# Tuning a nanobody against a DUF600 protein

The target was a DUF600 domain-containing protein from Pseudomonadota, possibly a single domain of it.

Target sequence: MTPEIEALYPEIGQELLNALPSDFRQAWATAELLDDVSGTEVFYQTQQNEYFHIYDGLDDLDDLIFNLREQFKSLKQDVWSTITVWLNEEGRFSIDFGYEDVSDLGTAGARRKDWIKKNIGEHAKINYE

Starting nanobody: QVQLQESGGGLVQAGGSLRLSCAASGTTLSKNIAGWYRQAPGKEREFVAAILLNGLTIYADSVKGRFTISRDNAKNTVYLQMNSLKPEDTAVYYCAVVIRRRSRRKTDRYWGQGTQVTVSS

Predicted structure:
Amino acid sequence: MTPEIEALYPEIGQELLNALPSDFRQAWATAELLDDVSGTEVFYQTQQNEYFHIYDGLDDLDDLIFNLREQFKSLKQDVWSTITVWLNEEGRFSIDFGYEDVSDLGTAGARRKDWIKKNIGEHAKINYE
Amino acid sequence: QVQLQESGGGLVQAGGSLRLSCAASGTTLSKNIAGWYRQAPGKEREFVAAILLNGLTIYADSVKGRFTISRDNAKNTVYLQMNSLKPEDTAVYYCAVVIRRRSRRKTDRYWGQGTQVTVSS
Repeated sequence: MTPEIEALYPEIGQELLNALPSDFRQAWATAELLDDVSGTEVFYQTQQNEYFHIYDGLDDLDDLIFNLREQFKSLKQDVWSTITVWLNEEGRFSIDFGYEDVSDLGTAGARRKDWIKKNIGEHAKINYE
Repeated sequence: QVQLQESGGGLVQAGGSLRLSCAASGTTLSKNIAGWYRQAPGKEREFVAAILLNGLTIYADSVKGRFTISRDNAKNTVYLQMNSLKPEDTAVYYCAVVIRRRSRRKTDRYWGQGTQVTVSS
């Protein structure tokens, strides 16, 4: 990793944190990226073990994730198509990259369900307000 | 202009402790993301720890439980307490401040000159 890429990690963490209530237990930011299209979603769990979804108001986080990918592209390395950022109340923090083909918009719903199953749980009750 | 001044590095035996300090001028640390990075010879610079704006601290997995980042707002200084040091912690440690200018697509990053930490077995 270059200093420029590594410097984006705390910024991404900060913008994820900005989207969360003060009593969050853990949170995820996820995005699928194509060259000119991206969309970032946030899920979080509260201290009451309720799950919430955020789709709007994430422009700053989306810009950081897009910039992160542009940094990988400038290095001529394999460029990831998916990202999952995880943060918990204790400061555990991780970024995971995926390389699956996300160009088929007809399967986006299935990919999202699979992501929820893997990261949150198949039977989680998510409040999509 | 932003200036970062690191101190506290040195030679220590494995299992020992050091506390690094980074005094900042030209910016207010409590209003910016502050962190520590390190670079071992022949390796790229890597993330160690950061303090986010609300005070939440984040750590690389390799140092979680051994290192603690903290901030003294009155002194405009960020610290890295390093305990249970291992030879693989040997590196130059850099303080960094990340400032977002009004452009949300641009980030100004300022680095200190670095302080050497050497852990002997």

The starting nanobody had no reliable placement on the target, so its contacts were unknown. All structures and outcomes here come from computation, not measurement. Each round was compared with the baseline, the best design up to that point. Residues are numbered sequentially along each chain, not by an antibody scheme.

## Round 1: R100N

Arg100, in the nanobody's CDR3 loop, became a shorter, neutral asparagine. The model rated this variant less likely to bind. Its position on the target remained uncertain, leaving no contacts to explain the drop.

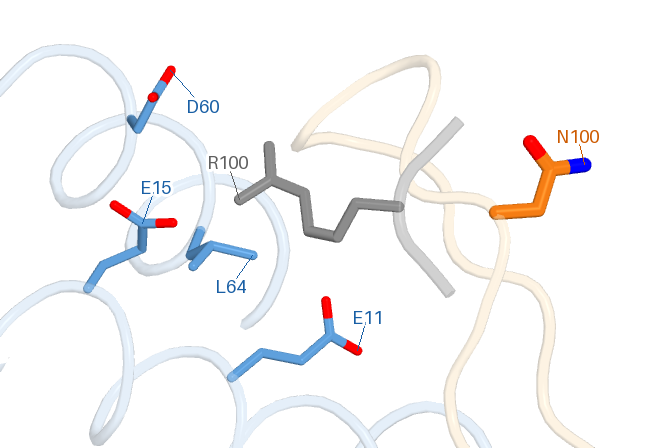
R100N near target Glu11, Glu15 and Asp60, with the old side chain gray, the new one orange and target residues blue. The close-ups each come from a single predicted structure, whose polar contacts are dashed; a bond that most other predictions lack is treated as absent in the text.

## Round 2: I58V and R100K

Ile58 in CDR2 was trimmed to valine, while Arg100 became lysine, keeping its charge. Predicted binding became less likely. No dependable pose emerged, and neither conservative substitution could be blamed individually.

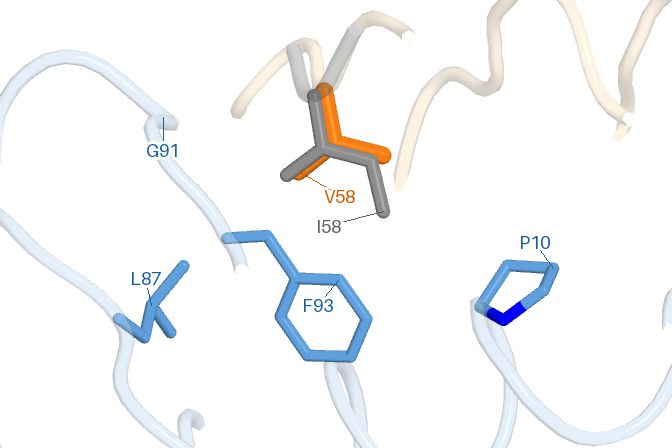
I58V with target Pro10, Leu87, Gly91 and Phe93.

## Round 3: N54L and T107D

Polar Asn54 in CDR2 became hydrophobic leucine, and Thr107 in CDR3 became negatively charged aspartate. By the model, the pair left the nanobody less likely to bind, with no trustworthy structure to show why.

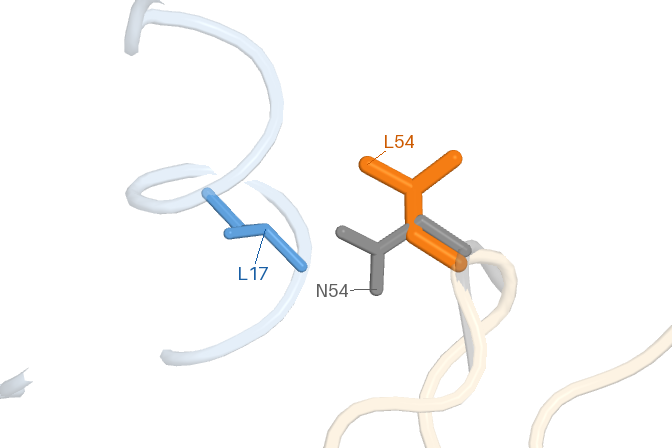
N54L with target Leu17.

## Round 4: L56V

Leu56 in CDR2 gave way to the smaller valine. The computed likelihood of binding was essentially unchanged and the placement stayed unresolved, so leucine was retained.

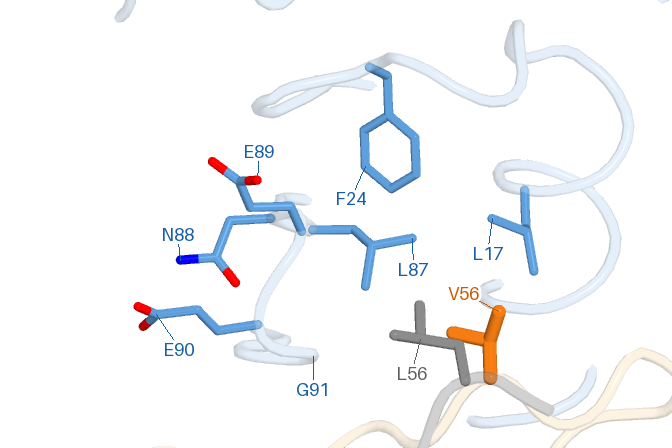
L56V with target Leu17, Phe24, Leu87 and Gly91.

## Round 5: L52F and R100F

Phenylalanine replaced both Leu52 in CDR2 and Arg100, adding two aromatic rings and removing a charge. The variant was predicted to be less likely to bind. Without a settled pose, the cause stayed open.

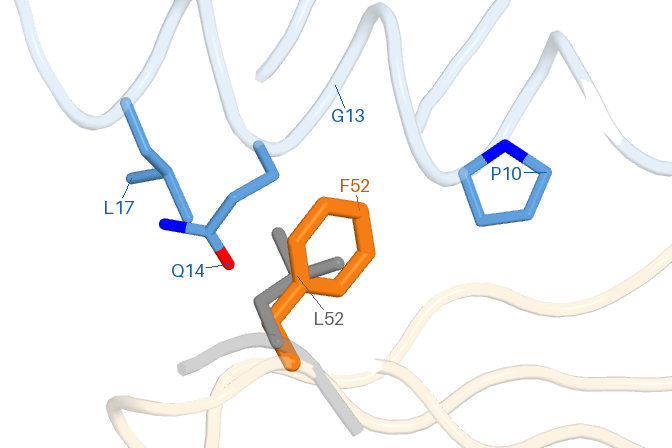
L52F with target Pro10, Gly13, Gln14 and Leu17.

## Round 6: L52N and L56F

Two CDR2 leucines changed, Leu52 to polar asparagine and Leu56 to aromatic phenylalanine. The model judged binding less likely and still could not place the nanobody firmly.

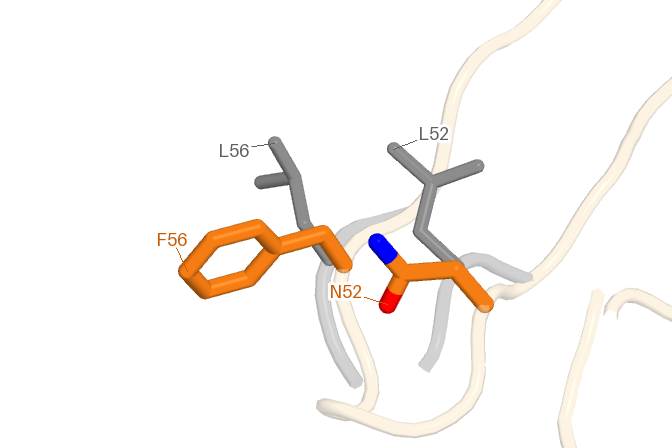
L52N and L56F, with the old binder overlaid on the new pose and no target residue close enough to draw.

## Round 7: L52V

Leu52 alone was shortened to valine, which is also hydrophobic but branches nearer the backbone. This design came out less likely to bind in the model, again without interpretable contacts. The starting sequence remained the baseline.

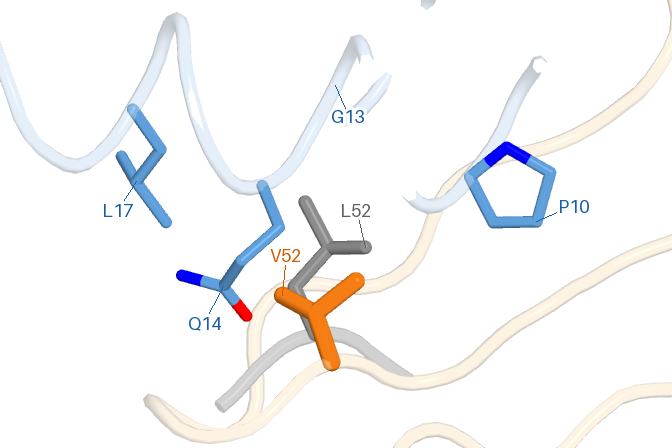
L52V with target Pro10, Gly13, Gln14 and Leu17.

## Round 8: L56F

Leu56, whose partners were unknown, became phenylalanine on its own. The model found this design far more likely to bind, and it became the baseline.

The nanobody now had a well-defined pose, with Phe56 nestled against target Leu17, Phe24, Leu87 and Gly91. The ring probably filled this largely hydrophobic patch better than leucine or valine could. Round 6 differed only by L52N, so that substitution had masked the benefit.

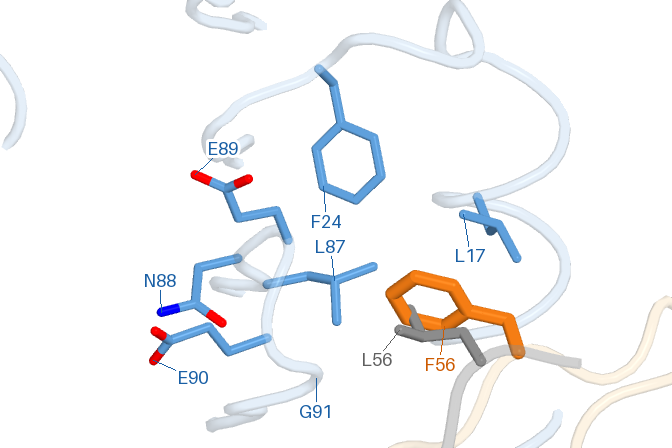
L56F with target Leu17, Phe24, Leu87 and Gly91.

## Round 9: L52I and I58T

Leu52, which rested on target Pro10 and Gln14, became isoleucine. Ile58, which touched target Pro10 and Phe93, became threonine. Together they made binding less likely, by the model.

The pose shifted. Ile52 additionally reached target Gly13 and Leu17, while Thr58 kept only Pro10. Losing the hydrophobic contact with Phe93 may have mattered, but the two effects could not be separated.

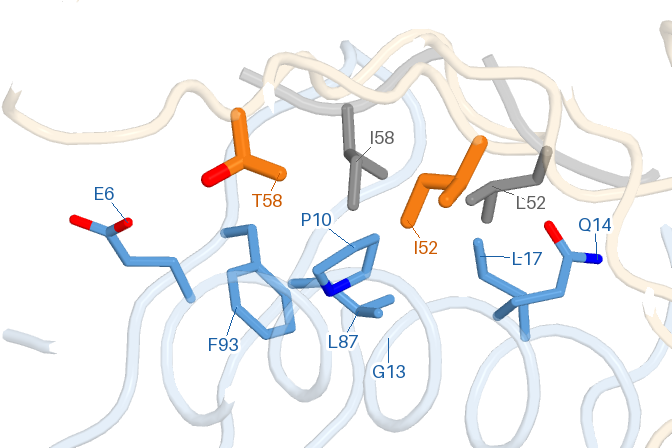
L52I and I58T with target Pro10, Gln14, Leu17 and Phe93.

## Round 10: L52M

Leu52, lying against target Pro10 and Gln14, was exchanged for the longer, more flexible methionine. The prediction was a design far less likely to bind.

Met52 kept both partners and added target Gly13 and Leu17, so lost contacts did not explain the fall. Every variant that replaced Leu52 had fared worse, suggesting that leucine's particular shape mattered more than touching extra residues.

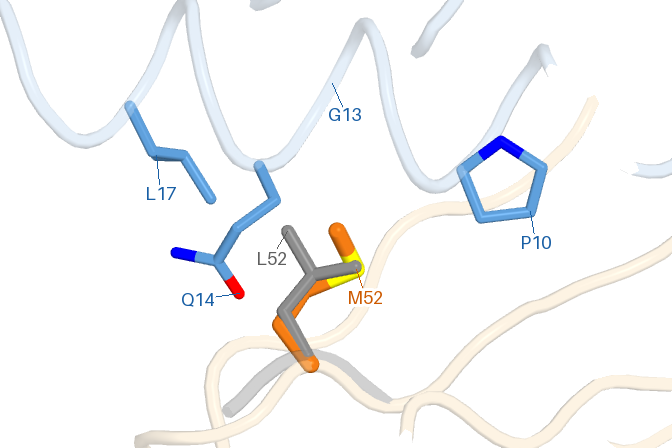
L52M with target Pro10, Gly13, Gln14 and Leu17.

## Round 11: F56W

Phe56, seated among target Leu17, Phe24, Leu87 and Gly91, was enlarged to tryptophan. Binding became far less likely in the model, and phenylalanine stayed.

Trp56 kept the hydrophobic partners but touched target Glu89 instead of Gly91. Nanobody Tyr59 lost its backbone-to-backbone hydrogen bond with target Phe93. In CDR3, Arg104 gained a salt bridge to target Asp60 but lost a backbone hydrogen bond to Asn67, and Arg109 left target Glu4. The larger ring plausibly disturbed the nearby backbone pairing.

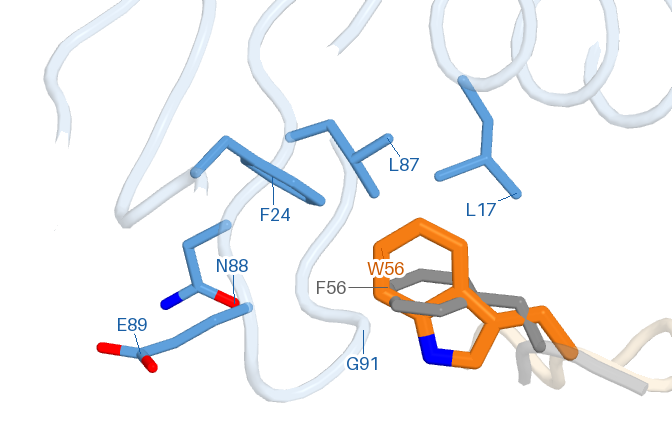
F56W with target Leu17, Phe24, Leu87, Glu89 and Gly91.

## Round 12: L53Y and R100W

Leu53 in CDR2, which touched target Gln14 and hydrogen-bonded to it through the backbone, became tyrosine. Arg100, salt-bridged to target Glu15, became tryptophan. The model rated the result less likely to bind, and both were dropped.

Tyr53 preserved the Gln14 interactions, whereas Trp100 found no lasting partner. Nanobody Arg104 also lost target Asp63 and Asn67, and Arg105 lost target Phe66. Removing a positive charge from this acidic surface was a likely cause, though it was not isolated.

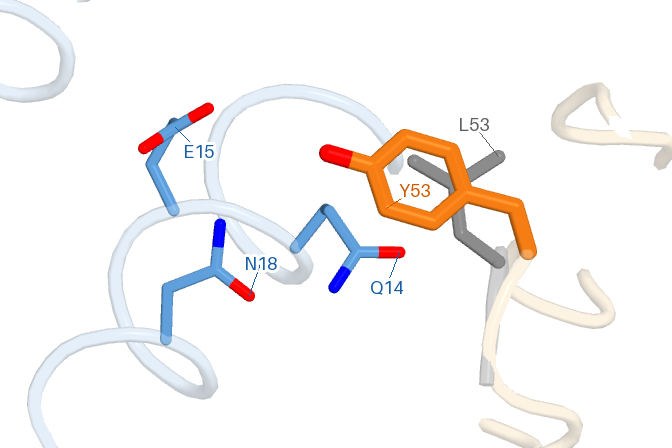
L53Y with target Gln14, Glu15 and Asn18.

## Round 13: R105K and T107S

In CDR3, Arg105, which leaned on target Phe66, became lysine, and Thr107, hydrogen-bonded to target Glu11, became serine. This design was more likely to bind, by the model, and both substitutions joined the baseline.

Lys105 only grazed target Asp63, and Ser107 kept the hydrogen bond. Nanobody Arg100 gained a salt bridge to target Glu11, while Arg104 lost target Asp63 and Asn67, and Arg109 lost target Glu4. The smaller side chains may have let the loop settle around Glu11, but neither could be credited alone.

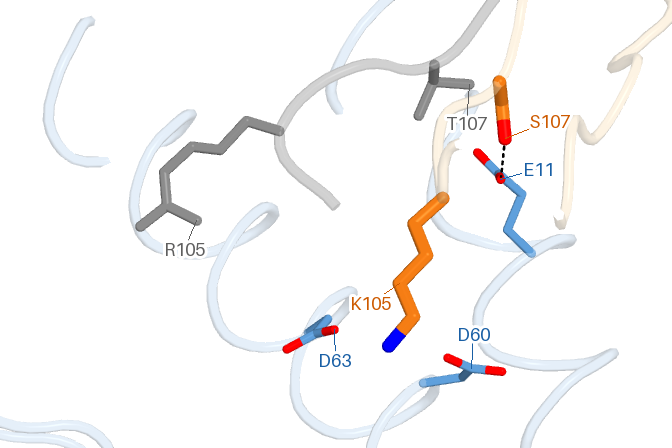
R105K and T107S with target Glu11, Asp60 and Asp63, the old binder overlaid on the new pose.

## Round 14: R109H

Arg109 in CDR3, which touched target Ala7 and formed a salt bridge with Glu11, became histidine. Modelled binding grew more likely, so the substitution was carried forward.

His109 stayed against Ala7 and met Glu11 through a hydrogen bond. With nanobody Arg100 already pairing with that glutamate, a compact polar ring may have fitted better than a second long, charged side chain.

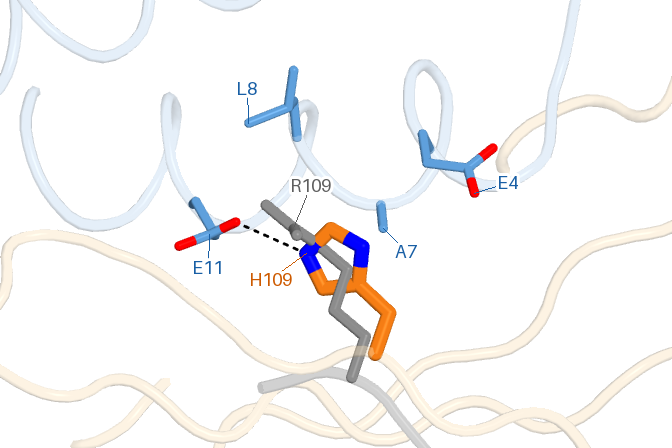
R109H with target Glu4, Ala7, Leu8 and Glu11.

## Round 15: A34T

Ala34 in CDR1, which had no consistent target partner, became threonine. The model found the variant about as likely to bind, and the baseline stood.

Thr34 also made no stable contact, which probably explained the neutral result, although nanobody Arg45 newly touched target Pro3.

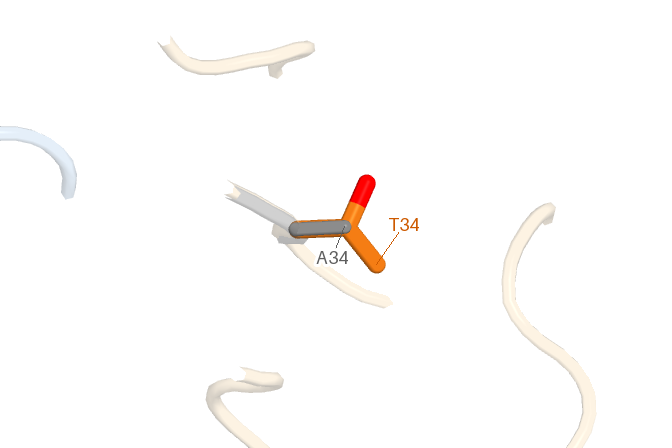
A34T, with no target residue close enough to draw.

## The best design

The round 14 design, carrying L56F, R105K, T107S and R109H, was best overall. By the model, it was far more likely to bind than the start, and its interface was confidently predicted.

Final sequence: QVQLQESGGGLVQAGGSLRLSCAASGTTLSKNIAGWYRQAPGKEREFVAAILLNGFTIYADSVKGRFTISRDNAKNTVYLQMNSLKPEDTAVYYCAVVIRRRSRKKSDHYWGQGTQVTVSS

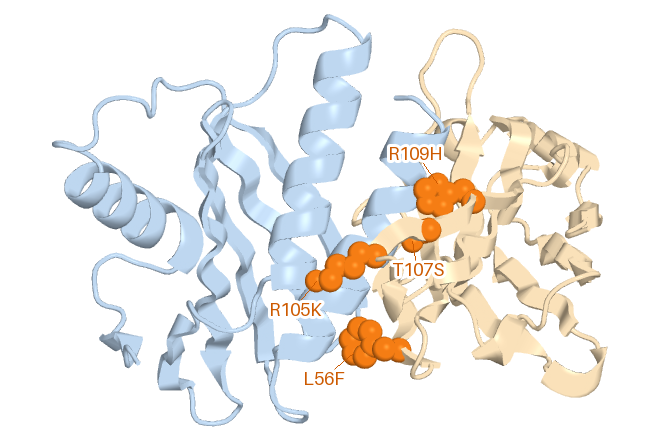
The final complex, with the target pale blue, the nanobody pale orange and side chains that differ from the start as orange spheres.

## What this target wants

The predictions favored closely fitted hydrophobic side chains in CDR2: Phe56 against target Leu17, Phe24 and Gly91, Leu52 against Pro10 and Gln14, and Ile58 against Pro10 and Phe93. Framework Phe47 extended this packing to target Tyr9. Alongside, the backbone of nanobody Tyr59 paired with the target strand at Gly91 and Phe93, and framework Asp61 formed a salt bridge with target Arg92.

In CDR3, they favored positive charges and hydrogen-bond donors facing the target's acidic helices. In the final model, Arg100 paired with target Glu11 and Glu15, Lys105 now formed salt bridges with target Asp60 and Asp63, and Ser107 and His109 hydrogen-bonded to Glu11.

The predictions argued against replacing Leu52, even with a similar residue, against enlarging Phe56 to tryptophan, and against giving up Arg100. Shrinking Ile58 also looked unfavorable, though it was only tried alongside other substitutions.